# Nanobody edits against a bacterial DUF5655 domain-containing protein

The target is a bacterial DUF5655 domain-containing protein.

Target sequence: MDINSFLNELLHELSQLDFIDRVDFHLEIITIKGRVFLKKELYFLEIYYNEQTGTTAFALIENRKRIWGIDYDNVKEWHEHPIENPEIHKAITNKSISEVLKELQKIYDSL

Starting nanobody, numbered sequentially along the chain: QVQLQESGGGLVQPGGSLRLSCAASGTGVISDEMGWYRQAPGKERELVASIIFDSFIYYAESVEGRFTISRDNVKNTLYLQMNSLKPEDTAMYYCRDQVSQSWGQGTQVTVSS

Co-folded model of the target and the binder:
């Protein structure tokens, strides 16, 4: 998926959520990085995407610490850093942006 | 285009430590997505550790708890601190900028009693 398609899908899915405060994205030639600030102001979702490698990272950050995440890369493939134990790498199946944000919604409701 | 140069390799006894550095030359800047790879003779290169920003850090299971990846954006340098080294860590170590897909020349690490 190219970075424009990734960004368009991401922004579309974010626009359907009611707990997003603001977004701050930076595009380079083949990468997107940025932060999605949540209405609970202690928290933001950090996002990275590389269209060439398919590297994809979503990390929920509290006080400079990842408390949850879902990632893909060519070595580990899809895995989760579960909120119960963010230090582990739990193998998972392929996730769409929509599926990741549904998990974020569940986590956000319990914060 | 980023040109990368590793340093800090050498010969060390089992249980010893080394710190590898990877610097971008000239006006080059290391990217947000960086990795350390290693290649033992007759084997394919394998990812040892990777870092995106300061938040997304990965270690291969064989090195977790012993190796630490870090970056210094002011010095434009990537590091790999290697502790409790074992003979099976013997390899040529390479840094890679995943965005530019640039490789360094490599630095040899040899762990031998």
């Amino acid at each position: 998926m190219d970075i424009n398609s990734f960004l368009n899908e991401l922004l579309h899915e974010l626009s359907q959520l009611d707990f997003i405060d603001r977004v701050d994205f930076h595009l380079e030639i083949i990468t997107i990085k940025g932060r999605v600030f949540l209405k609970k102001e202690l928290y933001f979702l950090e996002i990275y995407y590389n269209e060439q490698t398919g590297t994809t990272a979503f990390a929920l950050i509290e006080n400079r610490k990842r408390i949850w995440g879902i990632d893909y890369d060519n070595v580990k493939e899809w895995h989760e850093h579960p909120i119960e134990n963010p230090e582990i790498h739990k193998a998972i199946t392929n996730k769409s942006i929509s599926e990741v944000l549904k998990e974020l919604q569940k986590i956000y409701d319990s914060l | 285009q980023v040109q990368l140069q590793e340093s800090g390799g050498g010969l060390v006894q089992p249980g010893g430590s080394l710190r590898l550095s990877c610097a971008a030359s000239g006006t080059g800047v290391i990217s947000d997505e960086m990795g350390w790879y290693r290649q033992a003779p007759g084997k394919e290169r394998e990812l040892v550790a990777s870092i995106i920003f300061d938040s997304f850090i990965y270690y291969a299971e064989s090195v977790e708890g012993r190796f630490t990846i870090s970056r210094d954006n002011v010095k434009n340098t990537l590091y790999l601190q290697m502790n409790s080294l074992k003979p099976e860590d013997t390899a040529m170590y390479y840094c890679r900028d995943q965005v530019s897909q640039s490789w360094g020349q490599g630095t040899q690490v040899t762990v031998s009693s």

All structures and outcomes here are computed, and none rests on a binding measurement.

## Round 1: I52Y/F56Y

I52Y/F56Y, which puts two tyrosines into CDR2, is disfavored by the calculation. Neither the starting nanobody nor the variant docks in a well-defined way, so contacts cannot explain the difference. The starting sequence remains the template.

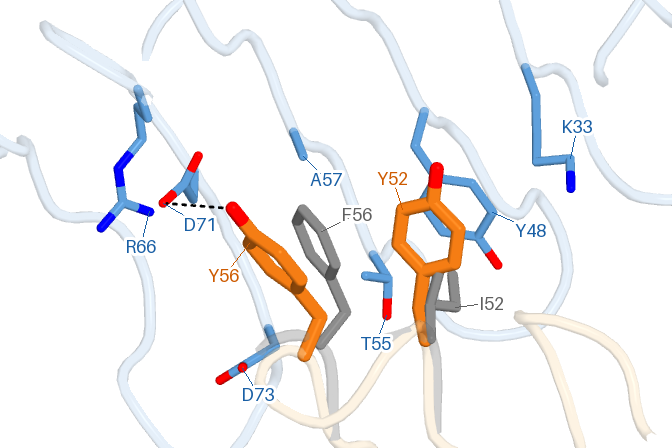
I52Y/F56Y near target Tyr48, Ala57 and Arg66, with the old binder laid onto the new pose, old side chains in gray, new ones in orange and target residues in blue. Here and below, any dashes link polar atoms that lie close in one sampled model; some don't hold up in repeat predictions, and the text doesn't count them.

## Round 2: Q101K

Q101K in CDR3 gives a predicted gain and becomes the template. The nanobody now has a defined position on the target, but its Lys101 makes no lasting contact there. Any benefit of the added positive charge is presumably indirect.

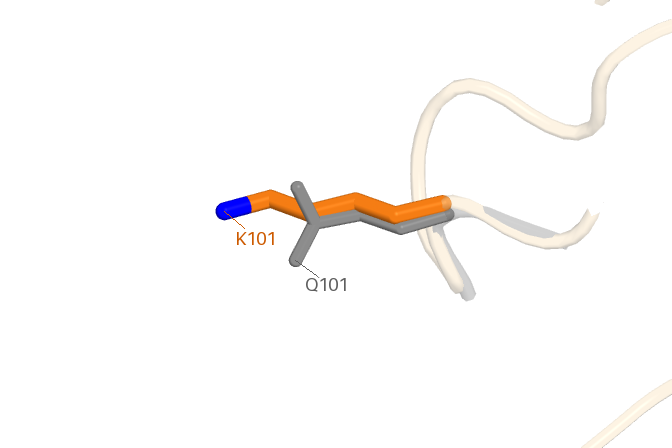
Q101K, with the old binder laid onto the new pose and no target residue near enough to draw.

## Round 3: F56I/Y59F

Predicted affinity falls sharply with F56I/Y59F in CDR2, and the pair is dropped. In the template, binder Phe56 lies against target strand residues Glu46, Ile47, Tyr48, Ala57, Phe58 and Ala59, while binder Tyr59 only grazes target His89. The variant has no reliable placement. Losing the broad aromatic ring at 56 is the likelier cause, although the edits are not separated.

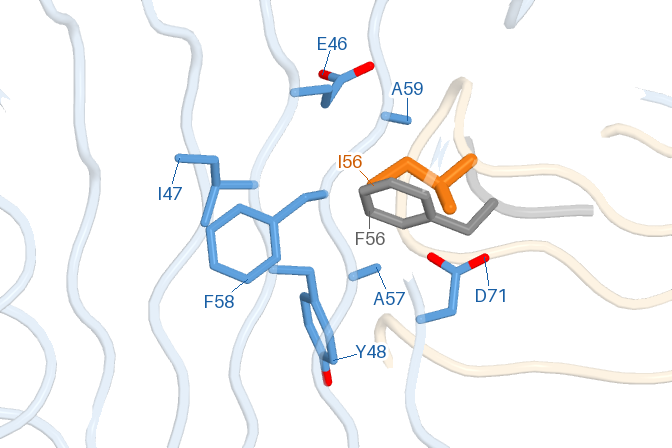
F56I among target residues including Glu46, Tyr48, Ala57 and Ala59.

## Round 4: D32E/Y58Q

D32E/Y58Q brings a large predicted loss and is not kept. Binder Asp32 in CDR1 forms a salt bridge with target Lys33 and rests on target Tyr48, while binder Tyr58 in CDR2 leans on target Lys76 and His89. With a longer acid at 32 and an amide at 58, the pose becomes uncertain. Either edit could be responsible.

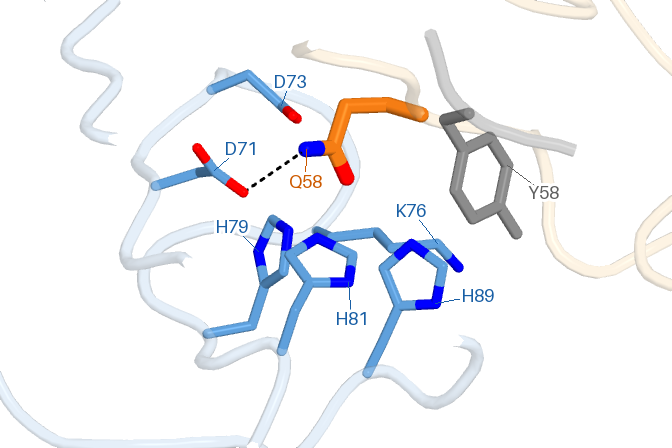
Y58Q near target Asp71, Lys76, His81 and His89.

## Round 5: V99A

The calculation disfavors V99A, so the template keeps its valine. This CDR3 side chain sits against Thr53 in a target loop, and the alanine variant has no settled pose. A lone methyl group is probably too short to maintain the contact.

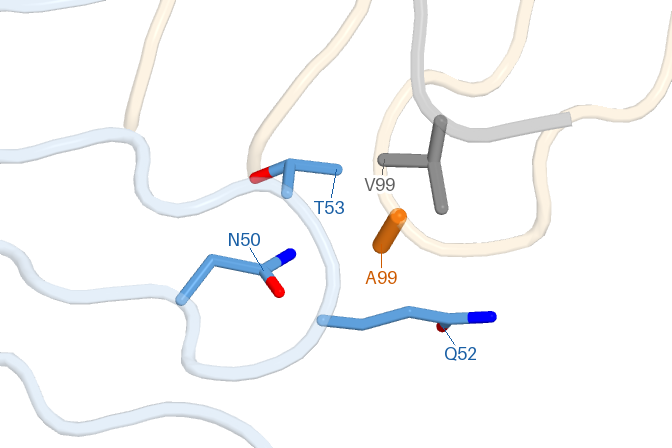
V99A beside target Asn50, Gln52 and Thr53.

## Round 6: S50N

S50N in CDR2 is strongly disfavored by the calculation and is discarded. Binder Ser50 only brushes target Lys76, yet asparagine leaves the complex without a dependable arrangement. So faint a contact does not explain the loss, though the site may lack room for a larger side chain.

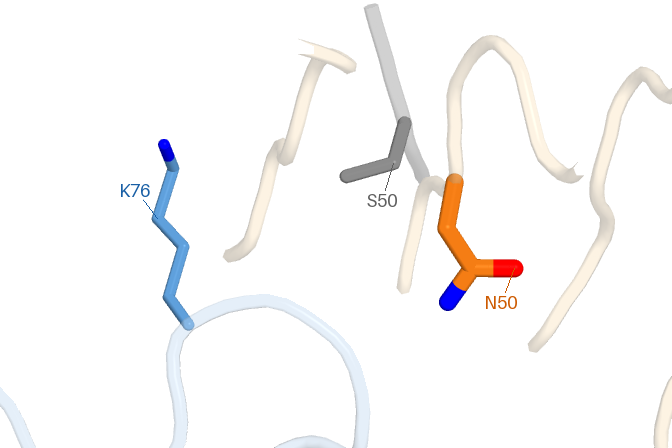
S50N next to target Lys76.

## Round 7: E33L

With E33L in CDR1, predicted affinity falls steeply, and the template is unchanged. Binder Glu33 hydrogen-bonds to target Tyr48, Asn50, Thr53 and Thr55, a cluster of hydroxyl and amide groups well suited to a carboxylate. Leucine cannot accept these bonds, which probably explains why the variant has no clear docking position.

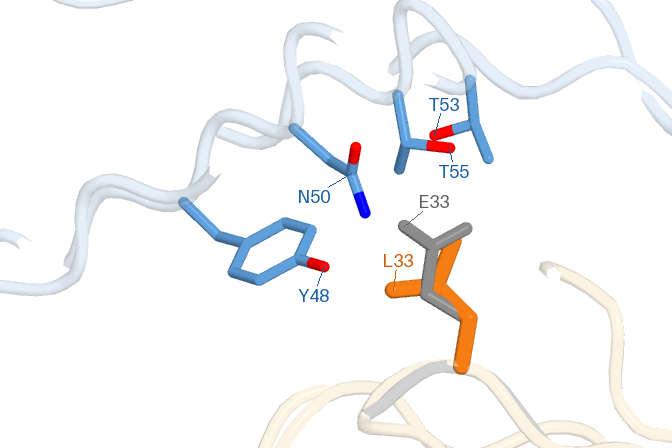
E33L with target Tyr48, Asn50, Thr53 and Thr55, the variant laid onto the earlier design's pose.

## Round 8: Y58F

Y58F produces a large predicted loss and is set aside. It removes only the hydroxyl from the binder ring that lies against target Lys76 and His89, but the pose is no longer well determined. Tyr58 shows no hydrogen bond to the target, so its contacts do not account for the size of the effect. A wholly nonpolar side chain may suit these polar neighbors poorly.

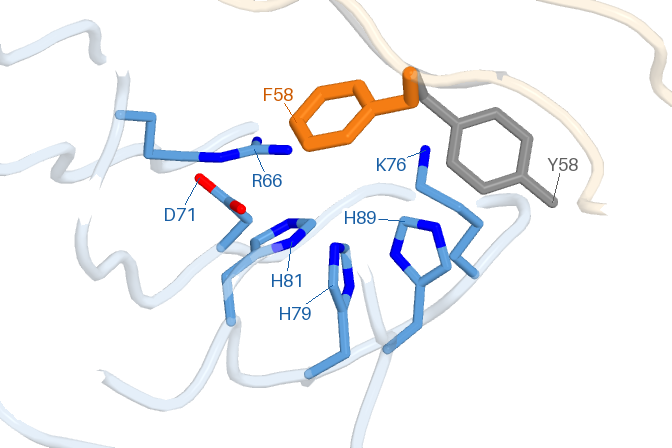
Y58F near target Arg66, Lys76, His81 and His89, the variant laid onto the earlier design's pose.

## Round 9: Y58D

Predicted affinity rises with Y58D, which joins Q101K in the template. Where tyrosine only rested against target Lys76 and His89, binder Asp58 forms a salt bridge with target Arg66, hydrogen-bonds to His81 and His89, and still touches His89. These interactions apparently outweigh the like charge of nearby target Asp71. Together with the phenylalanine result, this suggests that the patch rewards polar partners over ring surface.

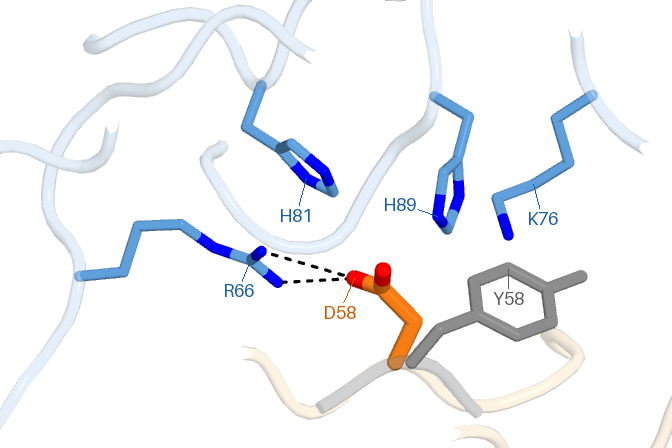
Y58D with target Arg66, Lys76, His81 and His89.

## Round 10: S50R/F56L

The CDR2 pair S50R/F56L gives a large predicted loss and is not carried forward. Binder Arg50 trades serine's faint contact with target Lys76 for a salt bridge to target Asp73. Binder Leu56, however, touches only target Glu46, giving up phenylalanine's contacts with Ile47, Tyr48, Ala57, Phe58 and Ala59. The new ion pair does not rescue the combination.

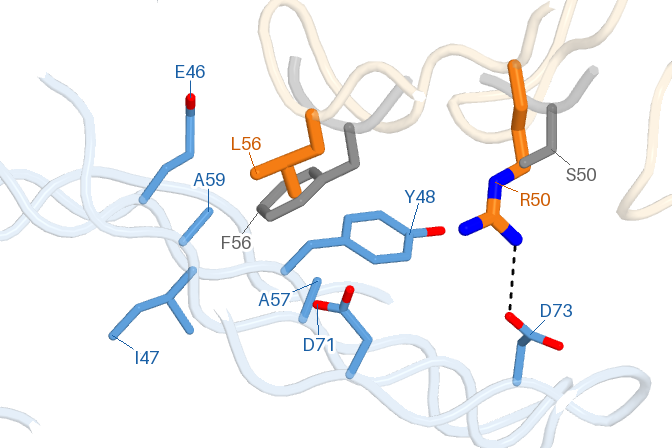
S50R/F56L with target residues including Glu46, Tyr48, Ala57 and Asp73.

## Round 11: F56L

F56L alone is also heavily disfavored by the calculation, and Phe56 stays. Leucine again reaches only target Glu46. This edit is thus sufficient for a large loss, leaving the effect of S50R unresolved. Hydrophobicity seems not to be enough at binder position 56, where a flat ring can span the strand surface around the target's small Ala57 and Ala59.

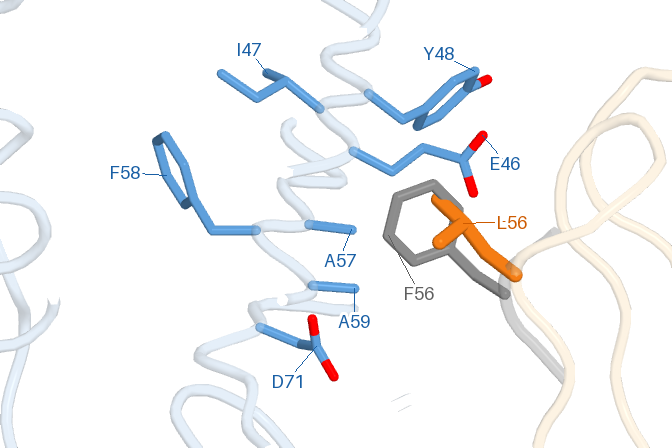
F56L facing target Glu46, Ile47, Tyr48, Ala57, Phe58 and Ala59.

## Round 12: F53W/V99L

F53W/V99L leaves predicted affinity essentially level and is not adopted. In CDR2, binder Phe53 contacts target Lys33, Glu46 and Tyr48, and tryptophan exchanges Tyr48 for Gly34. In CDR3, Leu99 only skims target Asn50 and Thr53, replacing valine's firmer contact with Thr53.

Elsewhere, binder Ser50 gains a hydrogen bond to target Lys76, and binder Asp54 pairs with target Arg35 while approaching the like-charged Glu46. The gains and losses may cancel.

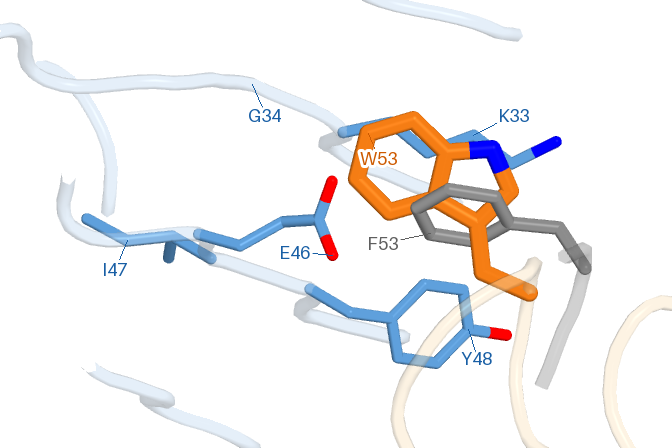
F53W near target Lys33, Gly34, Glu46 and Tyr48.

## Round 13: S55N/V99Q

The calculation shows no clear preference for S55N/V99Q, so the template stands. Binder Asn55 in CDR2 keeps serine's hydrogen bond and packing with target Glu46 and also reaches target Ile61. Binder Gln99 retains the contact with target Thr53 and adds a hydrogen bond to Asn50. Binder Glu33 and Asp58 pick up packing against target Thr53 and Lys76, respectively. The added contacts bring no net benefit, perhaps because the amides must shed water to form them.

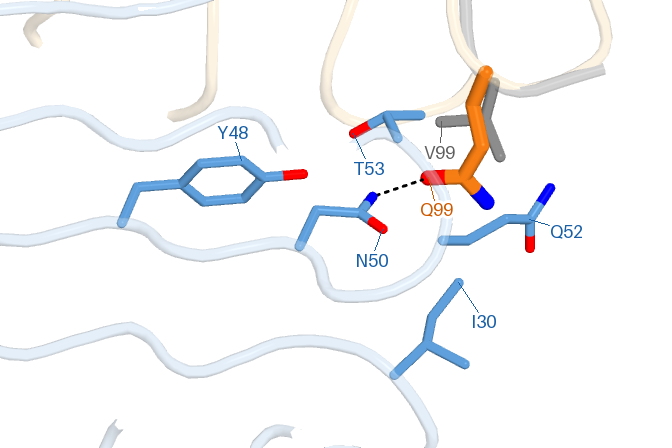
V99Q near target Tyr48, Asn50, Gln52 and Thr53.

## Round 14: E33L

E33L, now made on the template carrying Asp58, again gives a large predicted loss and is dropped. Binder Glu33's hydrogen bonds to target Tyr48, Asn50, Thr53 and Thr55 are removed, and no stable pose emerges. The polar contacts at binder position 58 evidently cannot substitute for them.

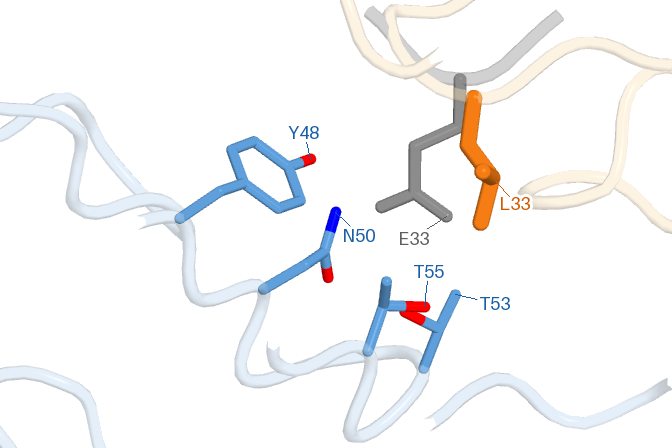
E33L amid target Tyr48, Asn50, Thr53 and Thr55.

## Round 15: I52G

Predicted affinity falls far below the template's with I52G, which is not retained. Binder Ile52 in CDR2 presses against the ring of target Tyr48, whereas the glycine variant cannot be placed with confidence. Glycine removes this nonpolar contact and may also loosen the loop that carries binder Phe56.

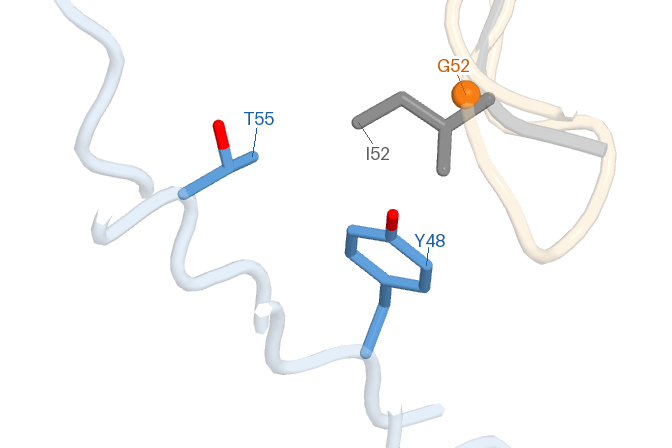
I52G near target Tyr48 and Thr55, the variant laid onto the earlier design's pose.

## Round 16: F53L/S55K

F53L/S55K in CDR2 is favored by the calculation and enters the template. Binder Leu53 keeps phenylalanine's contacts with target Lys33 and Tyr48 but no longer touches Glu46. Binder Lys55 replaces serine's hydrogen bond to target Glu46 with a salt bridge and still lies against it, despite the positive charge of nearby target Arg35. Binder Asp58 also gains packing against target Lys76. The salt bridge is a plausible contributor, but neither edit is tested alone.

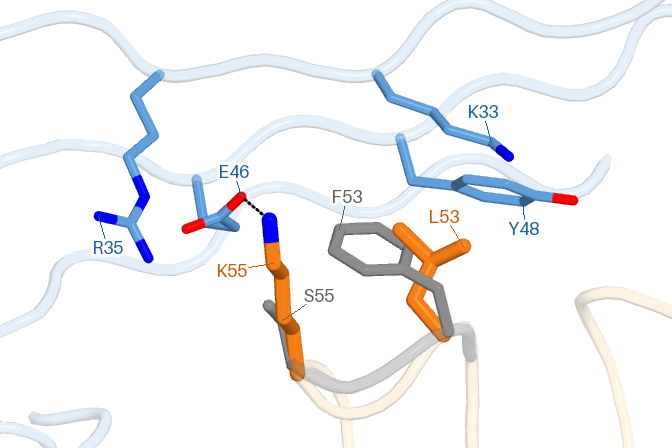
F53L/S55K with target Lys33, Arg35, Glu46 and Tyr48.

## The resulting design and the target's preferences

The best design overall is F53L/S55K/Y58D/Q101K, with a large predicted gain over the start and a confidently modelled interface.

Final sequence: QVQLQESGGGLVQPGGSLRLSCAASGTGVISDEMGWYRQAPGKERELVASIILDKFIDYAESVEGRFTISRDNVKNTLYLQMNSLKPEDTAMYYCRDQVSKSWGQGTQVTVSS

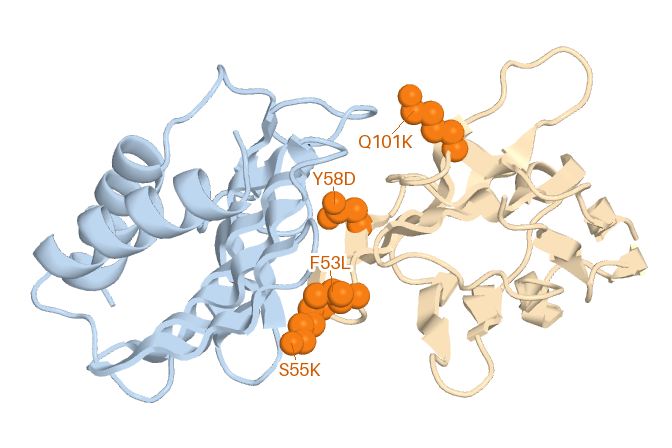
The whole final complex, with the target in pale blue, the binder in pale orange and side chains that differ from the start as orange spheres.

The predictions favor a binder that uses CDR1 and CDR2 to cover the target strands around Tyr48. Binder Phe56 supplies a flat aromatic ring over target Glu46, Ile47, Tyr48, Ala57 and Ala59, while binder Ile52 and Leu53 add nonpolar bulk against Tyr48. Binder Glu33 provides a carboxylate for the target's Tyr48, Asn50, Thr53 and Thr55.

Around this core, the predictions favor complementary charges. Binder Asp58 pairs with target Arg66 and Lys76 and hydrogen-bonds to His81, supported by a backbone hydrogen bond from binder Ile57 to Arg66. Binder Asp32 pairs with target Lys33, and binder Lys55 with target Glu46, although neither position is varied alone. In CDR3, position 99 appears to need enough length to reach target Thr53, and Lys101 is favored without a steady contact.

By the same predictions, the binder should avoid leucine at 33 or 56, glycine at 52, phenylalanine at 58 and alanine at 99. Position 50 is best left as serine, since neither variant that enlarges it is favored.